# Designing a nanobody against a DUF2249 protein

The target is a DUF2249 domain-containing protein from Pseudomonadota.

Target sequence: MDRTLDVSALPAPEPMERILDALADLPPGDRLCVLHRREPYPLYDMLRRMGYRWEISSEDDRYRILISPVPKQQRPISRIRQQGVSRF

Starting nanobody, numbered sequentially: QVQLVESGGGLVQPGGSLRLSCAASGFTLSDAFASWVRQAPGEGFEWVSSISPSGKIYDGDSAKGRFTTSRDDAKNTLYLQMSNLQPEDTGVYYCATFNDSYSRDPSSSWGQGTQVTVSS

Predicted structure:
């Protein structure tokens, strides 16, 4: 289920804080769709570190960023196989 | 000009505590999002926590219940109070910042890191 958050009218730093709050409350399996007035380059570094991926497009004079979690098996599978652990 | 310097790491026994500091210079820390990130030997980076300009704390799974992030605006310094440390917390701890500027400025700010070793 996609959840939409429109921060396009908010002044800095409110867009980033609202996005982080929404991600903290995001149910498993849901995605966050953010509408922003500019491309939020600082957000991308934070999303990567937090384990999220994103897709961005422009729509009218705004940017649409669709954020979803990166599946945890990407990292645990590689390290767990090397260490012989069978739990997943 | 922009600089982040971590300190406070060391060797500690399991169950022990440490307080890490990240002194910022060349910019006002409370204007930026600031994060603690760690790297265990041979591993990728793991996000520990972040603090927003307004002071809101965002904790990663490793921090919940054990680590407390705070910022002293008068000292322009970020802190990580760690308690009940375990061997899996061993690694180099970095602070990293970005401001909410809309520029593509590649000057990401990272410190040199401080080593935390939890070993019996």
């Amino acid at each position: 289920m996609d959840r939409t958050l429109d921060v396009s009218a908010l002044p800095a730093p409110e867009p980033m804080e609202r996005i982080l709050d929404a991600l903290a409350d995001l149910p498993p399996g849901d995605r966050l769709c953010v509408l922003h007035r500019r491309e939020p380059y600082p957000l991308y570094d934070m999303l990567r570190r937090m384990g999220y991926r994103w897709e961005i497009s422009s729509e009218d004079d705004r940017y649409r960023i669709l954020i979803s979690p990166v599946p945890k098996q990407q990292r645990p599978i590689s390290r767990i196989r090397q260490q012989g652990v069978s739990r997943f | 000009q922009v600089q982040l310097v971590e300190s406070g790491g060391g060797l500690v026994q399991p169950g022990g505590s440490l307080r890490l500091s990240c002194a910022a210079s060349g910019f006002t820390l409370s204007d930026a999002f600031a994060s603690w990130v760690r790297q265990a030997p041979g591993e990728g980076f793991e996000w520990v926590s972040s603090i927003s300009p307004s002071g809101k704390i965002y904790d990663g799974d490793s921090a919940k219940g054990r680590f407390t992030t705070s910022r002293d605006d008068a000292k322009n310094t970020l802190y990580l109070q760690m308690s009940n440390l375990q061997p899996e917390d061993t690694g180099v701890y970095y602070c990293a910042t970005f401001n909410d500027s809309y520029s593509r400025d590649p000057s990401s700010s990272w410190g040199q890191g401080t080593q935390v070793t939890v070993s019996s």

Nothing here is measured: every structure and every effect on binding is a model's prediction.

## CDR2 and CDR3

Does Tyr58Trp do anything to binding?

Prediction: Yes, it strengthens it. The binder's Tyr58, in CDR2, rests on the target's helical Leu20 and Asp21 and hydrogen-bonds to Asp21. Tryptophan preserves all this and, in a shifted pose, also reaches Glu17. Its broader ring probably covers the helix better. This variant becomes the incumbent, the design that subsequent mutations build on.

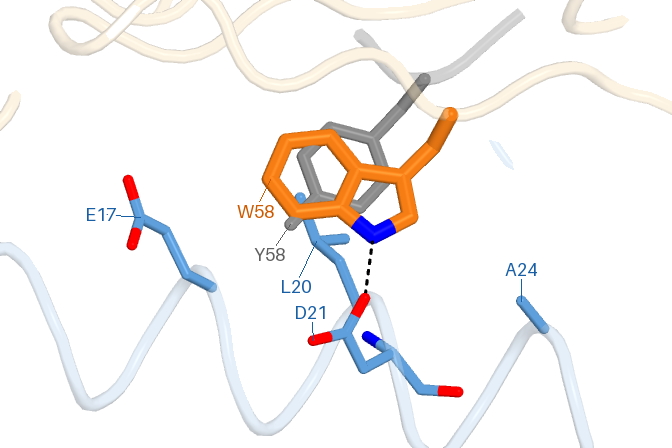
Tyr58Trp beside target Glu17, Leu20 and Asp21, with the old side chain gray, the new one orange and target residues blue. Throughout, dashed lines are the polar contacts of just the one model drawn; the text goes by what most predictions agree on, which may be fewer bonds.

Is Ser54Met/Asp100Gly/Ser101Asn an upgrade or a downgrade?

Prediction: A downgrade, with no reliable pose. Methionine cannot reproduce Ser54's hydroxyl bond to target Glu17, and glycine may loosen CDR3, where Asp100 and Ser101 only graze target Pro42. Their separate effects are unknown.

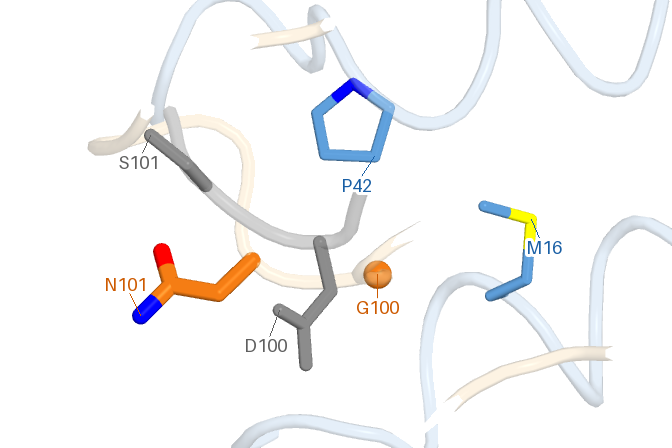
Asp100Gly and Ser101Asn overlaid near target Met16 and Pro42.

Ser101Phe/Ser108Thr/Ser109Arg: keep or toss?

Prediction: Either; binding is about the same, so the incumbent stays. Phe101 settles among the target's Met16, Ile19, His36, Pro40 and Leu43, a largely hydrophobic patch that serine leaves unused. Thr108 retains the hydrogen bond to target Asp45, and Arg109 brushes target Arg49. Why the extra packing brings no gain is unclear.

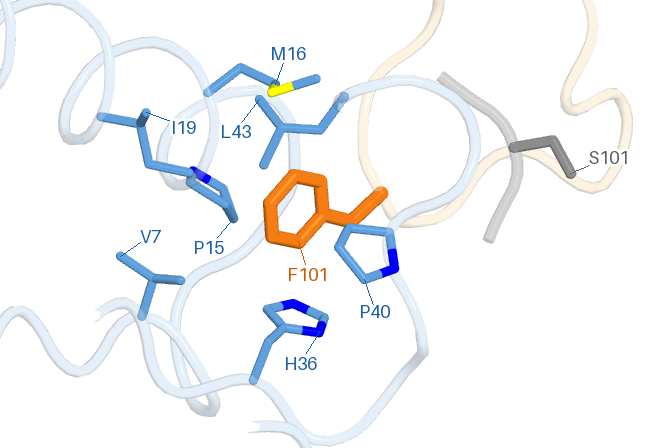
Ser101Phe amid target Met16, Ile19, His36, Pro40 and Leu43.

What does Trp58Arg/Tyr102Leu/Pro106Arg do to binding?

Prediction: It impairs binding severely, and the model cannot place the binder with confidence. Trp58 loses the ring that covers the target helix, while CDR3 loses the rings lying against target Pro40, Tyr41 and Pro42. Flexible arginines are probably poor substitutes on these surfaces.

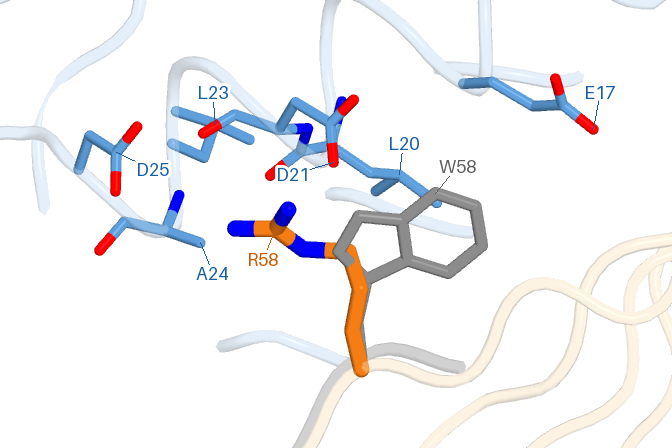
Trp58Arg overlaid near target Glu17, Leu20 and Asp21.

Does Ser101Asn/Arg104Glu/Ser108Val bind less well than the incumbent?

Prediction: No, about as well. Glu104 and Val108 still touch target Tyr41 and Asp45, respectively, but the hydrogen bonds there disappear, and Asn101 makes no lasting contact. Those bonds may be dispensable, or offset by a new salt bridge from framework Glu43 to target Arg75.

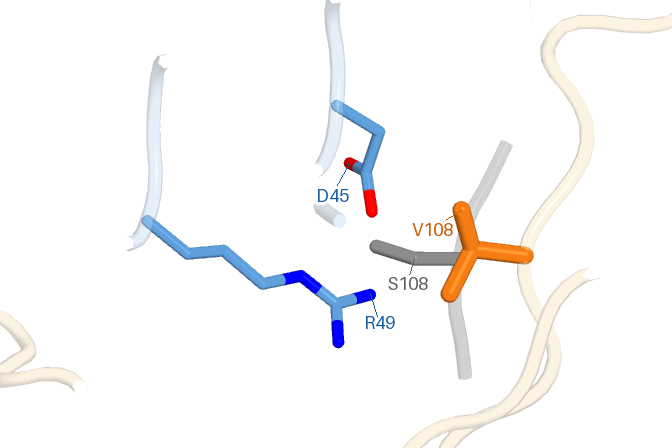
Ser108Val near target Asp45 and Arg49.

## CDR1 and the neighbouring loops

How does predicted affinity change with Ser35Thr?

Prediction: It holds steady. This CDR1 residue goes from grazing target Met46 and Arg49 to grazing Met50. The pose shifts, and the binder's Ser52 and Ser54 release target Glu17 while its Trp47 gains Leu20 and Leu23, apparently an even trade.

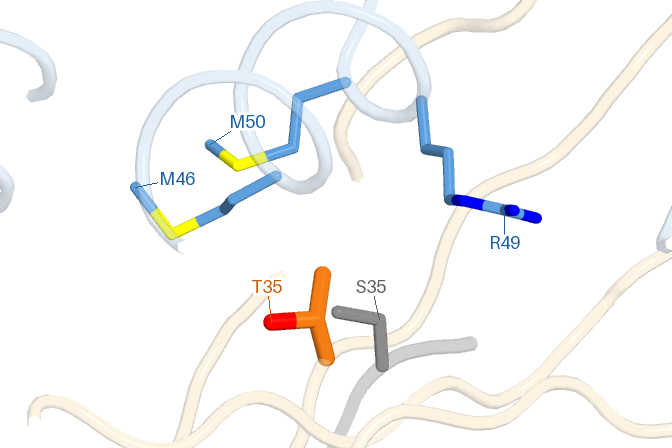
Ser35Thr near target Met46, Arg49 and Met50.

Does Ser109Leu affect binding at all?

Prediction: Not really; it is neutral. Neither side chain at this CDR3 position stays in contact with the target, so the added hydrophobic surface seems to have nothing to cover.

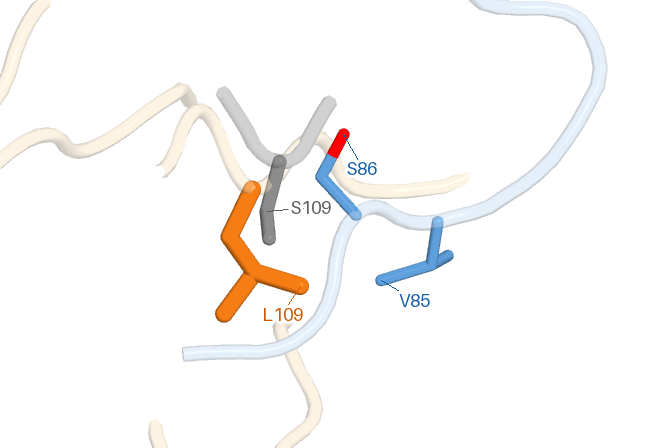
Ser109Leu with target Val85 and Ser86.

Is Ala96Asn/Tyr102Phe/Arg104Leu a step up or down?

Prediction: Neither; a sideways move. In a shifted pose, Phe102 reaches the target's Pro15, Ile19 and His36, and its backbone bonds to Arg38. Leu104 exchanges a hydrogen bond to target Tyr41 for packing on Arg38, while Asn96 loses a faint contact with Arg49. Again, an aromatic ring in the hydrophobic patch comes without a net gain.

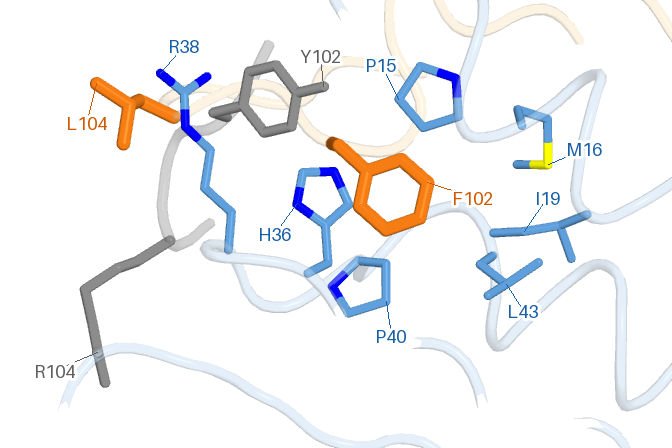
Tyr102Phe and Arg104Leu near target Pro15, Ile19, His36 and Arg38.

Is Lys56Glu one to keep or toss?

Prediction: Toss; binding worsens sharply, and no dependable pose emerges. The binder's Lys56 forms a salt bridge with target Asp21, and target Glu17 lies nearby. Glutamate probably turns attraction into repulsion from this acidic face.

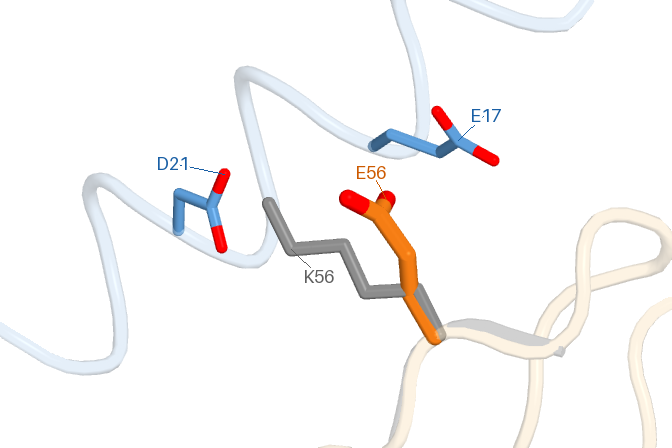
Lys56Glu overlaid near target Glu17 and Asp21.

What effect does Phe33Leu have on binding?

Prediction: It leaves binding essentially unchanged. In CDR1, Phe33 spans the target's Pro13, Met16, Glu17, Leu20 and Met46; the smaller leucine retains only Met16 and Leu20. The binder shifts and loses its serine bonds to Glu17, but framework Val37 and Trp47 find new hydrophobic contacts, which may compensate.

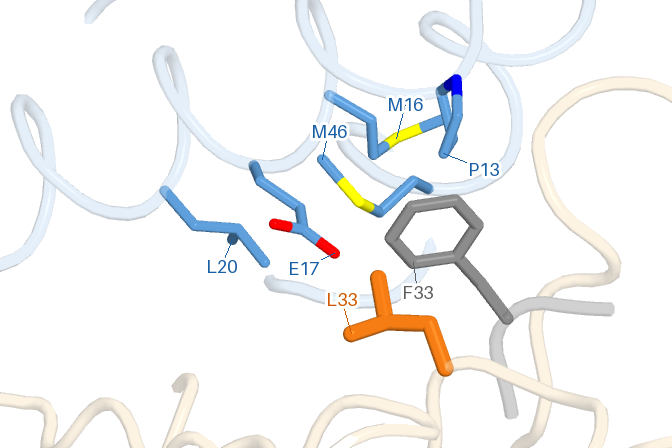
Phe33Leu beside target Pro13, Met16, Glu17, Leu20 and Met46.

Does Phe33Val/Phe98Tyr/Pro106Tyr bind less well than the incumbent?

Prediction: Yes, less well, and its placement is uncertain. Valine may be too short to cover target Met16 and Leu20, and replacing Pro106 may reshape CDR3 beside target Tyr41. Tyr98 adds a hydroxyl to a ring lying on target Asp45, Met46 and Arg49. No mutation can be singled out.

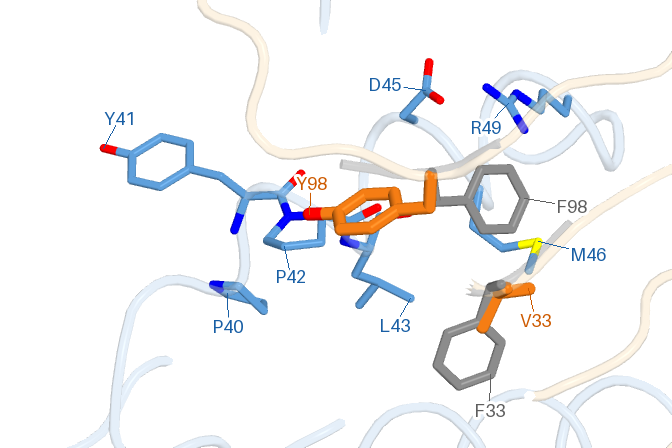
Phe98Tyr and Phe33Val overlaid, with target Pro42, Asp45, Met46 and Arg49.

## CDR3 around the target's Pro42

What happens to predicted affinity with Phe98Tyr/Ser101Leu/Tyr102Asn?

Prediction: It rises substantially. Where Ser101 merely skims target Pro42, leucine nestles against Pro15, Met16, Pro40, Pro42 and Leu43, and its backbone bonds to His36. Asn102 gives up tyrosine's packing for a backbone bond to target Arg38, and Tyr98 stays on Asp45 and Met46. As the pose shifts, binder Trp47 gains a backbone bond with target Arg49.

Burying leucine while anchoring the loop's backbone plausibly explains the gain, though the mutations share the credit. All three enter the incumbent.

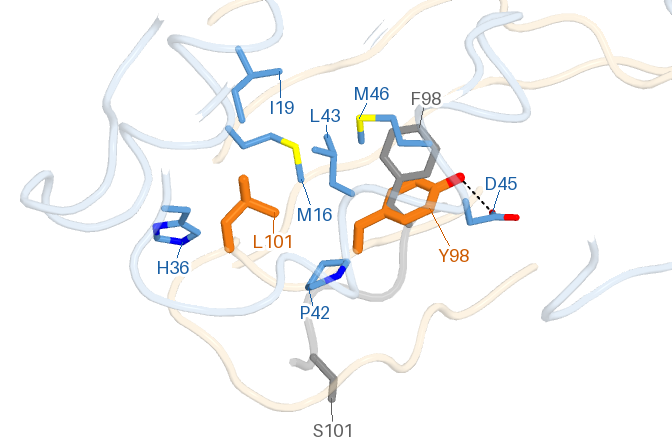
Phe98Tyr and Ser101Leu against target Met16, His36, Pro42, Leu43, Asp45 and Met46.

Does Asn99Asp/Leu101Lys/Asp105Trp make any difference to binding?

Prediction: Yes, it weakens it. Lys101 leaves the hydrophobic patch, loses the backbone bond to target His36 and only brushes Ala12, probably because a charge is costly to bury. Asp99 loosens its contact with target Pro42, and Trp105 finds no steady partner.

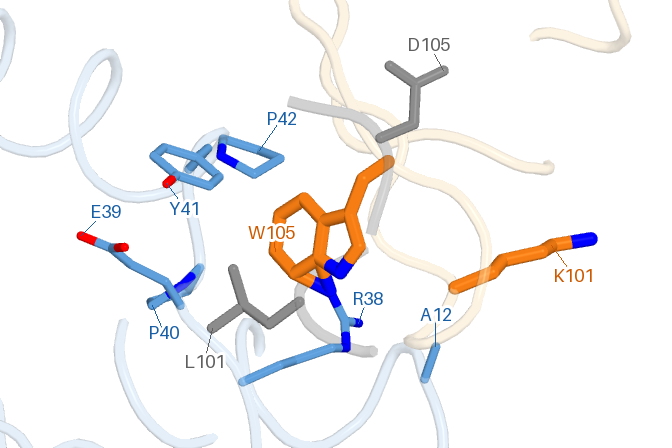
Leu101Lys and Asp105Trp near target Ala12, Pro40 and Pro42.

Is Tyr98Trp/Asn99Asp/Asn102Asp an upgrade or a downgrade?

Prediction: A steep downgrade, with no trustworthy pose. Tryptophan may crowd target Asp45 and Met46, where Tyr98 sits. The aspartates replace neutral residues that contact target Pro42 and Arg38, adding charge to a loop that already carries Asp100 and Asp105. Either bulk or charge could be responsible.

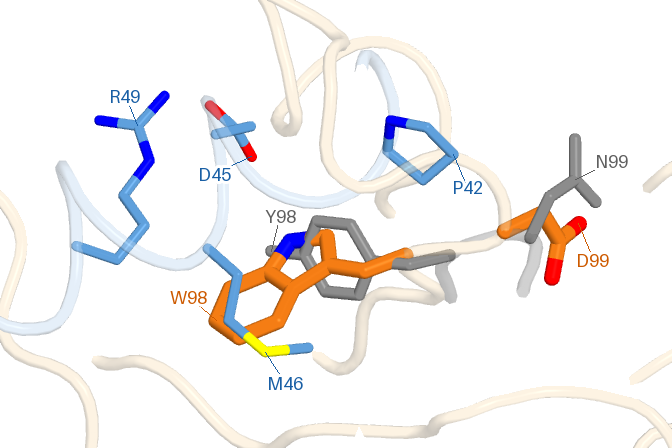
Tyr98Trp and Asn99Asp overlaid near target Pro42, Asp45 and Met46.

## Around the rim of the interface

Leu29Phe/Lys56Tyr/Arg104Asp: keep or toss?

Prediction: Keep; binding improves. Arg104 sits near the like-charged target Arg38, and aspartate turns that likely repulsion into a salt bridge. Tyr56 gives up the bridge to target Asp21 but packs against Glu17 and Val85. This suggests that Lys56Glu suffers more from its negative charge than from the missing lysine.

Position 29 has no steady target contact before or after, and the shifted pose loses Trp47's backbone bond. The incumbent takes all three mutations, their individual contributions unresolved.

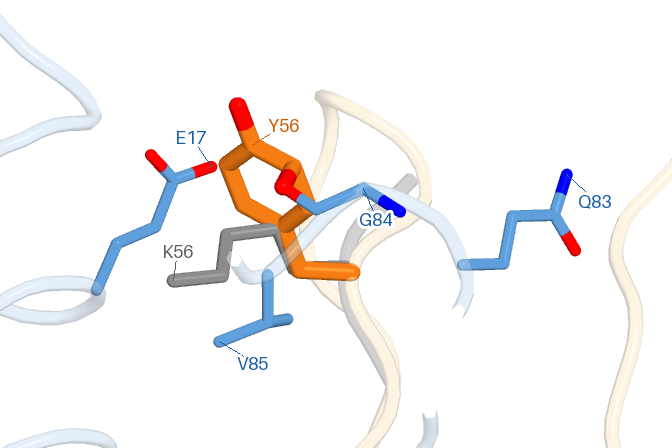
Lys56Tyr beside target Glu17 and Val85.

What does Ser54Pro/Ile57Thr/Asn99Gln do to binding?

Prediction: It impairs binding greatly. Proline has no hydroxyl for Ser54's bond to target Glu17 and may distort CDR2; binder Tyr56 also leaves Glu17 as the pose moves. Thr57 loses isoleucine's light contacts with the target's tail around Arg81, while Gln99 still grazes target Met16 and Pro42. The damage thus seems centred on CDR2.

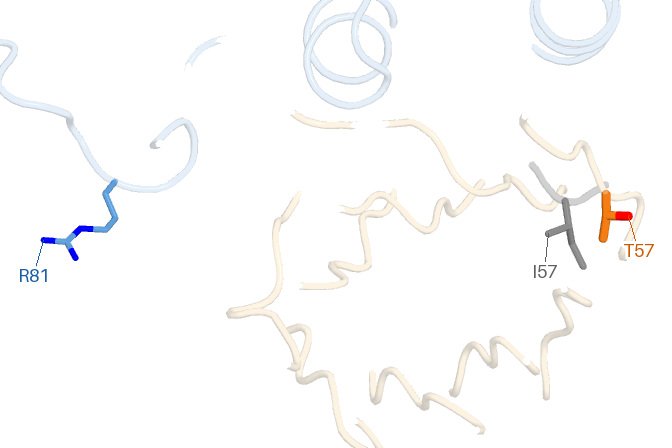
Ile57Thr near target Arg81.

Does Ser103Thr bind less well than the incumbent?

Prediction: Yes, less well. Both side chains only skim target Arg38, and binder Tyr98 even gains packing on target Pro42. The contacts do not explain the loss.

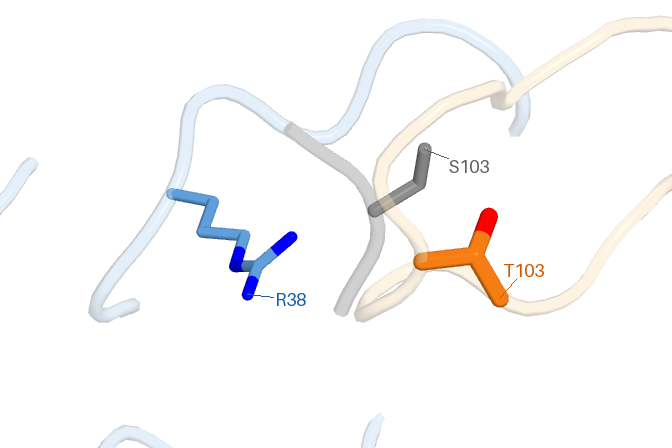
Ser103Thr near target Arg38.

How does predicted affinity respond to Ser50Asp/Asn99Asp/Asp100His?

Prediction: It falls steeply, and the pose becomes unreliable. Ser50 lies near target Met46 and Met50, and Asn99 near Met16 and Pro42, so both aspartates would bring charge to nonpolar surroundings. Histidine also replaces the Asp100 that rests on target Ala12. Every variant containing Asp99 fares worse, but it never appears alone.

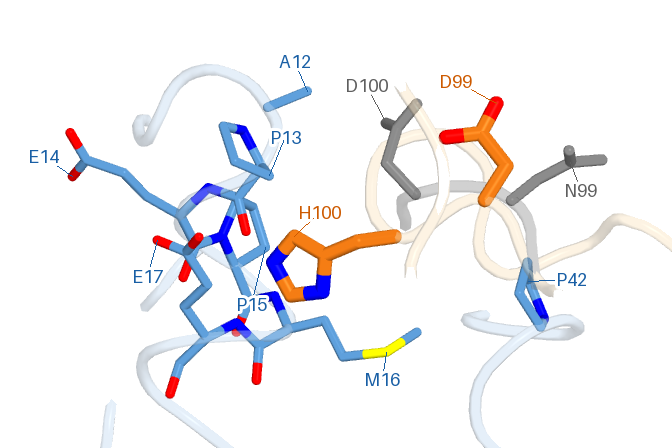
Asp100His and Asn99Asp overlaid near target Ala12, Met16 and Pro42.

## What this target wants from a binder

The best design carries Leu29Phe/Lys56Tyr/Tyr58Trp/Phe98Tyr/Ser101Leu/Tyr102Asn/Arg104Asp. It has a confidently modelled interface and is predicted to bind far better than the starting nanobody.

Final sequence: QVQLVESGGGLVQPGGSLRLSCAASGFTFSDAFASWVRQAPGEGFEWVSSISPSGYIWDGDSAKGRFTTSRDDAKNTLYLQMSNLQPEDTGVYYCATYNDLNSDDPSSSWGQGTQVTVSS

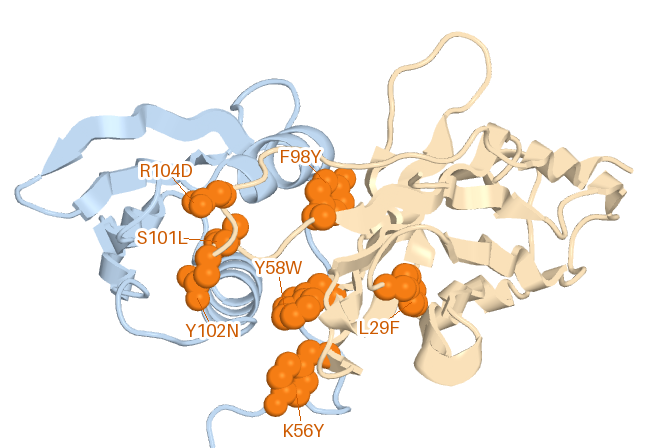
The final complex, with the target pale blue, the binder pale orange and mutated side chains as orange spheres.

Along the target helix from Met16 to Asp21, the predictions favor broad hydrophobic side chains: tryptophan at binder position 58, the only gain traced to a single mutation, and phenylalanine at 33, where leucine is tolerated. Tyr56 packs on target Glu17, while Ser52 and Ser54 hydrogen-bond to it.

In CDR3, they favor Leu101 in the target's hydrophobic patch, Asn102 bonding to target Leu10, His36 and Arg38, and Asp104 pairing with Arg38. Tyr98 and framework Trp47 and Trp110 cover the target helix bearing Asp45, Met46, Arg49 and Met50.

The predictions argue against glutamate at binder position 56 and threonine at 103. With less certainty, since these mutations come in combinations, they also discourage charges at 50, 58, 99 and 101 and replacing Ser54 or Pro106. Extra contacts alone do not guarantee better predicted binding.